Substitutions in a minibinder against phage T7 protein 5.3

The starting design is a helical minibinder of 63 residues that lays its second and third helices against protein 5.3 of Escherichia phage T7. All structures here are modeled, and the effects on binding are estimates that no experiment has tested.

Target sequence: MNERHLTGAASEMLVAYKFTKAGYTVYYPMLTQSKEDLVVCKDGKFSKVQVKTATTVQTNTGDAKQVRLGGCGRSEYKDGDFDILAVVVDEDVLIFTWDEVKGKTSMCVGKRNKGIKL

Starting binder sequence: MEELIRRLREAAKEASDIEREAIYFALEQIRQHGGNPRQMQLARRFLAYLERQAERRRRAANQ

Predicted starting complex, target first:
């Protein structure tokens, strides 16, 4: 496991913590049948959350943080799979709505796609 | 469960500030509710990550 990246488990724990600190109640699926990693609730609204850890990629203008959301020209996710994408960048959590990410196969975060810092 | 709690508390001693906060969050969830099976497995995987980071820090300090 790469020493400078949070593992998927570490990223999920950090996201759960950050949502709790922001006033949400966090729920974990009992089984792994669904695509969402967790569910959060605030003010009676439930949201399915998918967690991704950003990786560093080289671009013509330097390093960028990227998440992969599909392959072979096809998005991995469909409507209803999640409501919020939580992207871990180092020790920060950036959140995006489904509408902001639907149909994408990848996304550079922090520059072009800033999200909301949790 | 008692061993997981003990090891998380030991990991907190060498954790970064944000890692330590996440550890205490995990411990509080375990204490209050015992955790569901998926949450417990997530906590175990998180502990494995934390212990690997602690080992890396100790090896770097010895160089």
């Amino acid at each position: 496991m790469n020493e400078r990246h949070l593992t998927g488990a570490a990223s999920e724990m950090l996201v759960a913590y950050k949502f709790t600190k922001a006033g949400y109640t966090v729920y974990y699926p009992m089984l792994t049948q669904s695509k969402e990693d967790l569910v959060v609730c605030k003010d009676g609204k439930f949201s399915k959350v998918q967690v991704k850890t950003a990786t560093t990629v080289q671009t013509n203008t330097g390093d960028a943080k990227q998440v992969r959301l599909g392959g072979c020209g096809r998005s991995e996710y469909k409507d209803g799979d999640f409501d919020i994408l939580a992207v871990v960048v180092d020790e920060d959590v950036l959140i995006f709505t489904w509408d902001e990410v639907k149909g994408k196969t990848s996304m550079c975060v922090g520059k072009r796609n800033k999200g909301i810092k949790l | 469960m008692e061993e997981l709690i003990r090891r998380l508390r030991e990991a907190a001693k060498e954790a970064s500030d944000i890692e330590r906060e996440a550890i205490y969050f995990a411990l509080e969830q375990i204490r209050q509710h015992g955790g569901n099976p998926r949450q417990m497995q997530l906590a175990r995987r998180f502990l494995a990550y934390l212990e690997r980071q602690a080992e890396r820090r100790r090896r770097a300090a010895n160089q």

On the binder's second helix, Ile18 rests against target Leu14 and Glu91, Glu21 hydrogen-bonds to target Tyr17, and Phe25 covers target Met13, Ala16, Tyr17 and Thr20. Binder residues Asn36 to Gln39 meet the target loop around Tyr28. Further along the third helix, Leu42 and Phe46 touch target Met13, Tyr49 lies against target Leu6, Thr7 and Ala10, and Arg56 pairs with target Glu3. Each mutant is compared with the baseline, the best design up to that point.

With Asn36Val and Arg56Lys on the binder, predicted affinity decreases relative to the starting design. Asn36, in the loop before the third helix, hydrogen-bonds to the backbone of target Tyr28 and touches target Met30. The valine side chain cannot make that bond and finds no lasting partner, whereas Lys56 preserves the salt bridge to target Glu3. The loop substitution is therefore the likelier cause, although contacts also shift elsewhere. Neither is kept.

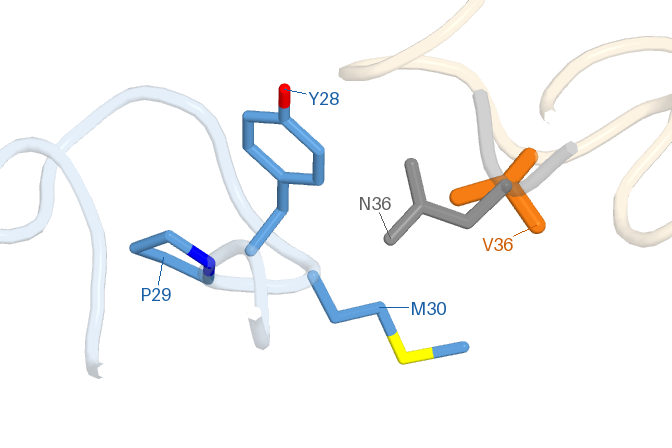
Binder Asn36Val, with the old side chain in gray, the new one in orange, and target Tyr28, Pro29 and Met30 in blue. The close-ups each come from a single predicted structure, whose polar contacts are dashed; only those that persist from model to model count as bonds in the text.

Relative to the baseline, Ser16His with Ile18Lys is predicted to make a far poorer binder. Loop residue Ser16 has no stable contact to lose, but Ile18 supplies a nonpolar surface for target Leu14, which a charged lysine may replace badly despite the nearby target Glu91. The mutant cannot be placed reliably on the target, so this remains conjecture, and the baseline stands.

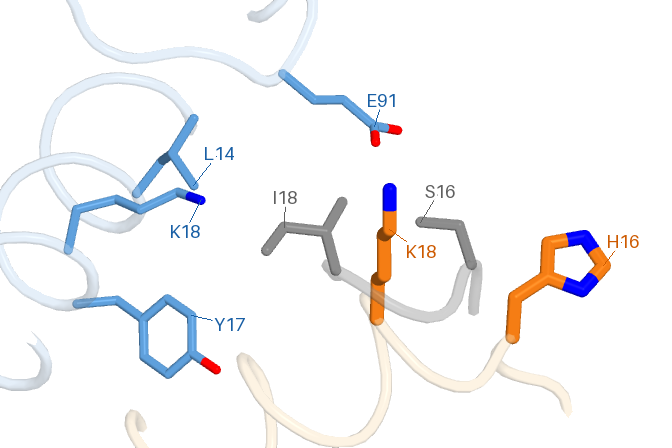
Binder Ile18Lys and Ser16His with target Leu14, Tyr17, Lys18 and Glu91.

The mutant carrying Tyr49Trp and Arg56Lys is expected to bind more loosely than the baseline. Both third-helix positions face the target's N-terminal stretch, where the tyrosine meets Leu6 and Thr7 and the arginine pairs with Glu3. The substitutions conserve aromatic character and charge, but the modeled complex is too uncertain to show what goes amiss. The pair is dropped.

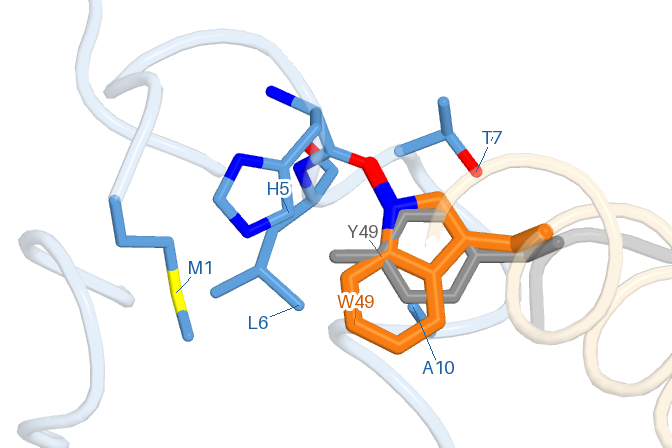
Binder Tyr49Trp with target His5, Leu6, Thr7 and Ala10.

The computed outcome of Ile18Thr with Arg52Glu is a loss in engagement of the target. Threonine offers target Leu14 less nonpolar surface than isoleucine does, and glutamate reverses the charge of a third-helix residue that grazes target Met1 and Glu3. Poorer packing and repulsion are both plausible, but no dependable binding geometry emerges to distinguish them. The starting design remains the baseline.

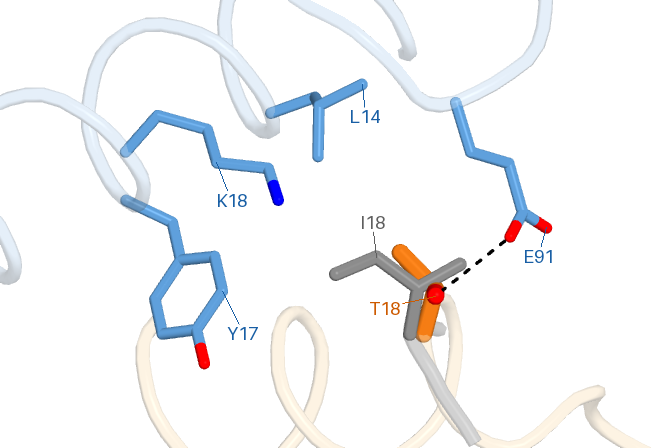
Binder Ile18Thr with target Leu14, Tyr17, Lys18 and Glu91.

With Ala22Leu and Arg56Lys, predicted affinity increases greatly. Ala22, on the second helix, scarcely reaches target Met13, while leucine extends to Met13, Leu14 and Tyr17 on the target helix. Lys56 holds no steady contact here. Elsewhere, binder Arg45 gains a salt bridge to target Glu12, and binder Arg38 loses one to target Asp37. Since Arg56Lys also appears in two unfavorable mutants, filling the hydrophobic gap at position 22 is the most plausible source of the gain. Both substitutions enter the baseline.

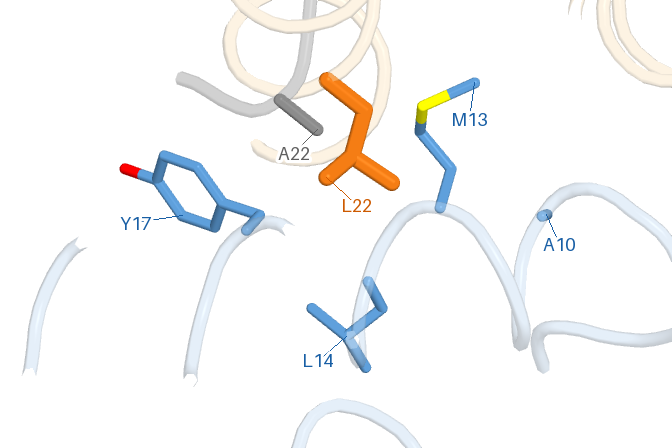
Binder Ala22Leu with target Ala10, Met13, Leu14 and Tyr17.

Relative to this new baseline, Leu22Val with Arg45Ile gives a poorer predicted binder. Valine still reaches target Met13, Leu14 and Tyr17, but binder Phe25 and Ala26 come away from target Met13. On the third helix, Ile45 trades the salt bridge to target Glu12 for contact with target Met1 and Leu6. Either a looser fit around the shorter valine or the missing charge pair could be responsible, and neither substitution is retained.

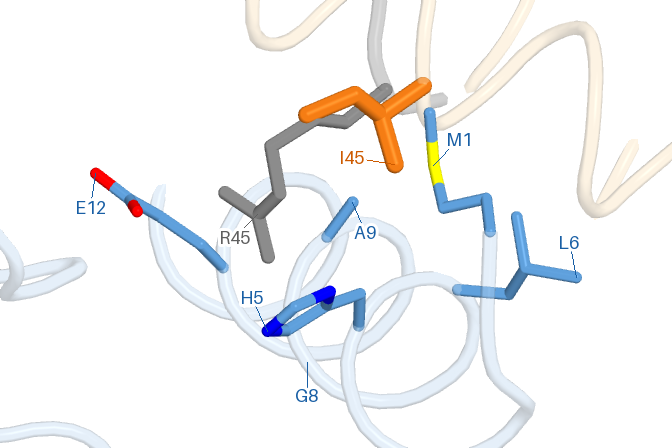
Binder Arg45Ile with target Met1, Leu6, Ala9 and Glu12.

The His33Tyr and Gln41Arg mutant is expected to bind on par with the baseline. Late in the second helix, Tyr33 hydrogen-bonds to the backbone of target Val26, where histidine has no regular partner. On the third helix, Gln41 only brushes target Thr32, and arginine there makes no lasting contact. The added bond may be offset by lost packing, including that of binder Ile18 on target Leu14. The baseline is unchanged.

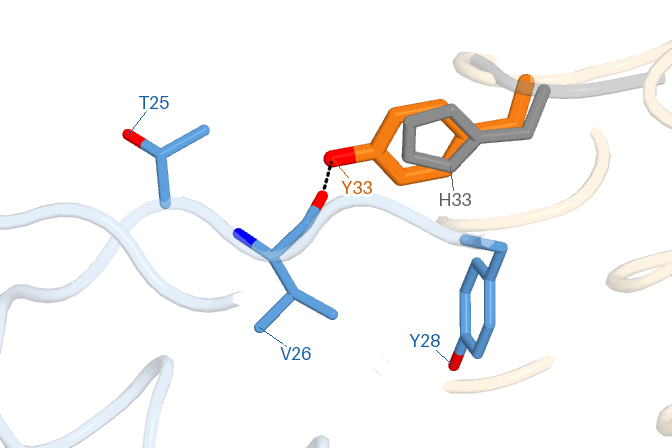
Binder His33Tyr with target Thr25, Val26 and Tyr28.

The predicted outcome of Phe25Val with Gln29Ile is a large loss in engagement. Both lie on the second helix. Valine keeps target Met13 and Tyr17 but falls short of Ala16 and Thr20, which the phenyl ring covers. Ile29 touches target Met13 and Tyr28 but cannot reproduce the glutamine's hydrogen bond to Tyr28. This surface appears to suit a broad ring beside a polar partner, although their contributions are not separated. Both original residues stay.

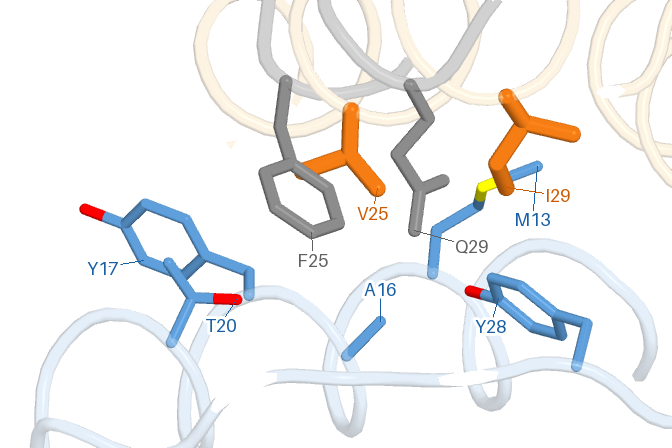
Binder Phe25Val and Gln29Ile with target Met13, Ala16, Tyr17, Thr20 and Tyr28.

With Tyr49Ile and Arg57Lys, modeled affinity decreases. In the baseline, Tyr49 hydrogen-bonds to the backbone of target His5 and rests on target Ala10. Isoleucine gives up both and meets target Gly8 and Ala9 instead. Position 57 has no persistent contact with either side chain, which points to the loss of the ring and its hydroxyl as the cause. The mutant is set aside.

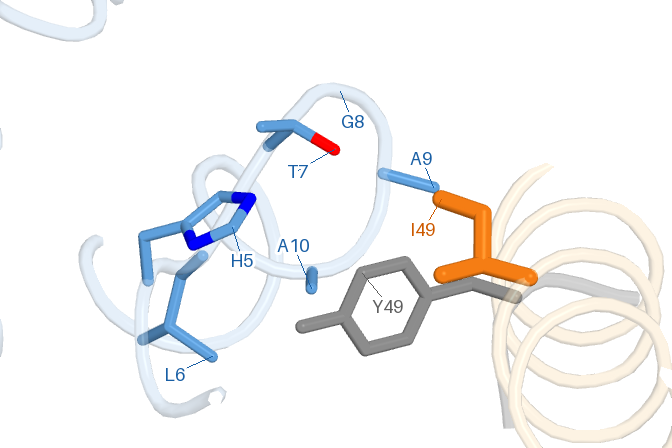
Binder Tyr49Ile with target His5, Gly8, Ala9 and Ala10.

Relative to the baseline, Ala26Leu with Arg45Thr makes a roughly equivalent binder in the prediction. Leu26 touches only target Met13, as alanine does, so the added bulk reaches no new partner. Thr45 keeps target Ala9 and adds target His5 and Leu6, but forfeits the salt bridge to target Glu12. Binder Arg38 meanwhile regains its pairing with target Asp37. These exchanges may cancel, and neither substitution is carried forward.

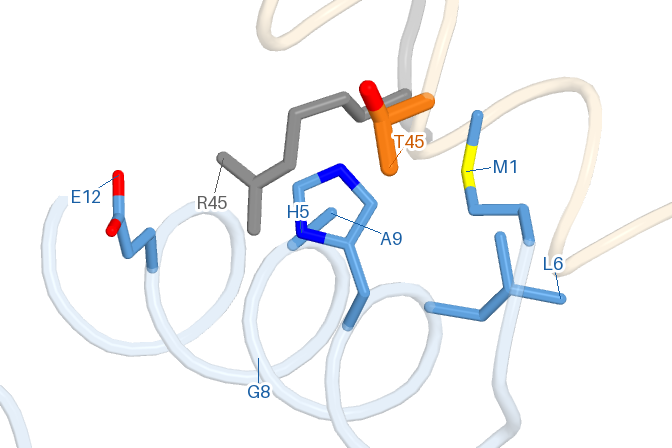
Binder Arg45Thr with target His5, Leu6, Ala9 and Glu12.

The mutant with Ile18Leu and Tyr49Trp is expected to bind slightly more tightly than the baseline. Leu18 stays against target Glu91 but leaves target Leu14. Trp49 spans target Leu6 and Ala10 and hydrogen-bonds to target Thr7 in place of His5, so the larger ring seems the likelier contributor. Tryptophan with Lys56 fares poorly in the starting design, which suggests that its value depends on the rest of the interface, perhaps on anchoring by binder Leu22. Both substitutions join the baseline.

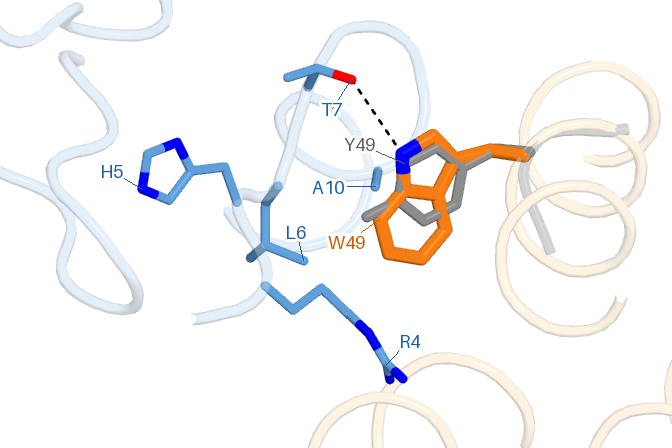
Binder Tyr49Trp with target Arg4, His5, Leu6, Thr7 and Ala10.

The computed outcome of Ser16Glu with Arg38His is essentially no change in engagement. Glu16 forms a salt bridge to target Arg4 from a previously idle position. His38, early in the third helix, keeps the arginine's packing against target Tyr28 and Pro29 but loses its hydrogen bond to the backbone of target Glu36. Charge pairs between loops often contribute little because water competes for them, which may apply here. The pair is not adopted.

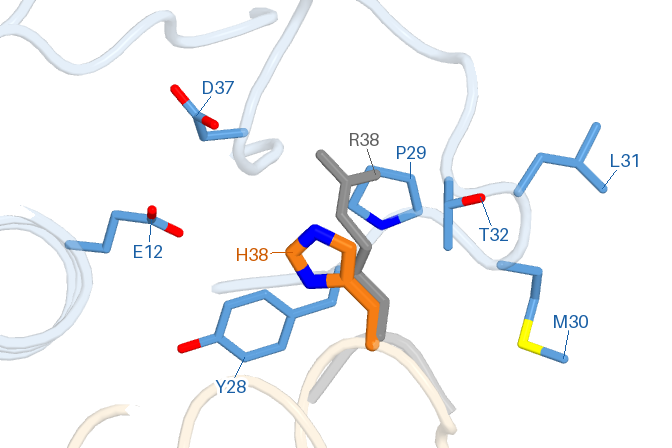
Binder Arg38His with target Tyr28, Pro29 and neighboring residues.

With Glu21Tyr and Arg57Glu, predicted affinity decreases. In this baseline Glu21 only skims target Tyr17, and tyrosine does no more. Glu57 gains a salt bridge to target Arg4 that arginine cannot make, but binder Gln29 and Asn36 both lose their hydrogen bonds to target Tyr28. One reading is that new contacts near the target's N-terminus draw the binder away from a more valuable site. The baseline stands.

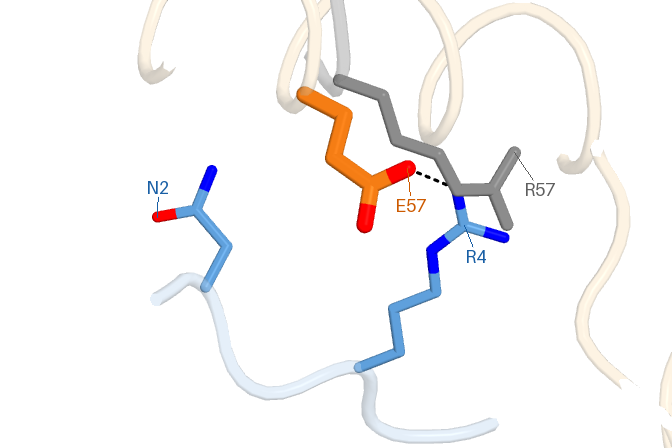
Binder Arg57Glu with target Asn2 and Arg4.

Relative to the baseline, Ser16Thr with Gln39Leu is predicted to make a slightly better binder. Thr16, like serine, has no steady partner. Leu39, on the third helix, lies against target Tyr28 as glutamine does, and its nonpolar side chain may suit the aromatic ring better. Neighboring binder Arg38 also gains a hydrogen bond to the backbone of target Pro29. Both substitutions are kept.

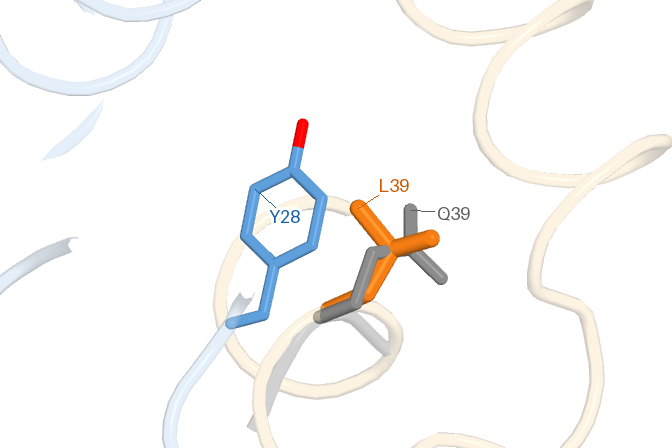
Binder Gln39Leu with target Tyr28.

The Arg45Ile and Gln53Lys mutant is expected to bind about as tightly as the baseline. Ile45 exchanges the salt bridge to target Glu12 for contact with target Met1, His5 and Leu6, while position 53 remains without a stable partner. Tolerance of isoleucine here suggests that Leu22Val accounts for the earlier loss with Arg45Ile, although the backgrounds differ. Neither substitution is kept.

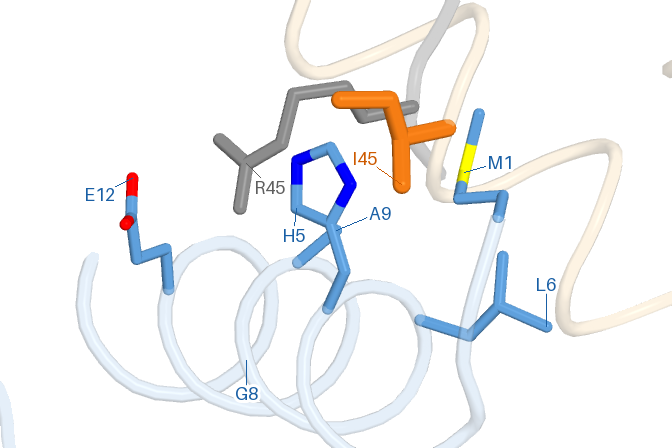
Binder Arg45Ile with target Met1, His5, Leu6, Ala9 and Glu12.

The best design overall carries Ser16Thr, Ile18Leu, Ala22Leu, Gln39Leu, Tyr49Trp and Arg56Lys. It is predicted to bind far better than the starting design, and its interface is modeled with confidence.

Final binder sequence: MEELIRRLREAAKEATDLERELIYFALEQIRQHGGNPRLMQLARRFLAWLERQAEKRRRAANQ

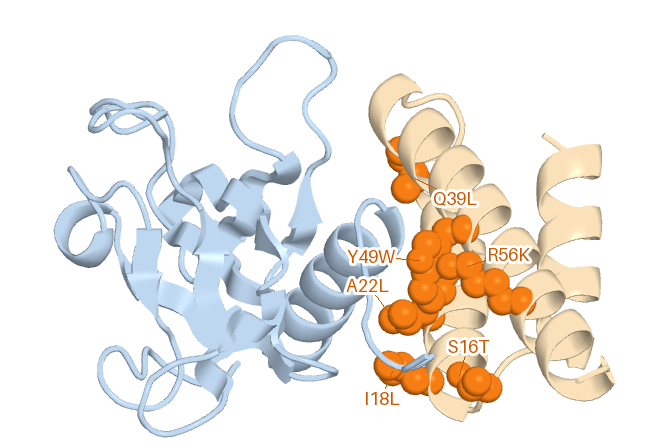
The final complex, with the target in pale blue, the binder in pale orange, and side chains that differ from the start as orange spheres.

The predictions chiefly favor hydrophobic coverage of the target helix around Met13, Leu14 and Tyr17. On the binder, this means leucine at 22 and a broad aromatic ring at 25, supported by Ala26, Leu42 and Phe46, although the last two are never varied. Isoleucine or leucine suits position 18. Around target Tyr28, the favored arrangement combines hydrogen bonds from binder Gln29 and Asn36 with packing by binder Arg38 and Leu39. Near target Leu6 and Ala10, binder position 49 does best with an aromatic residue that can also hydrogen-bond, with tryptophan favored only in designs that also carry Leu18 and Leu22. Position 45 appears more permissive.

Because the substitutions come in pairs, each assignment is an inference. With that limit, the predictions argue against shrinking binder residues 22 or 25, placing a polar or charged residue at 18, removing the ring at 49, or giving up the hydrogen bonds to target Tyr28. They show no net benefit from added salt bridges to target Arg4.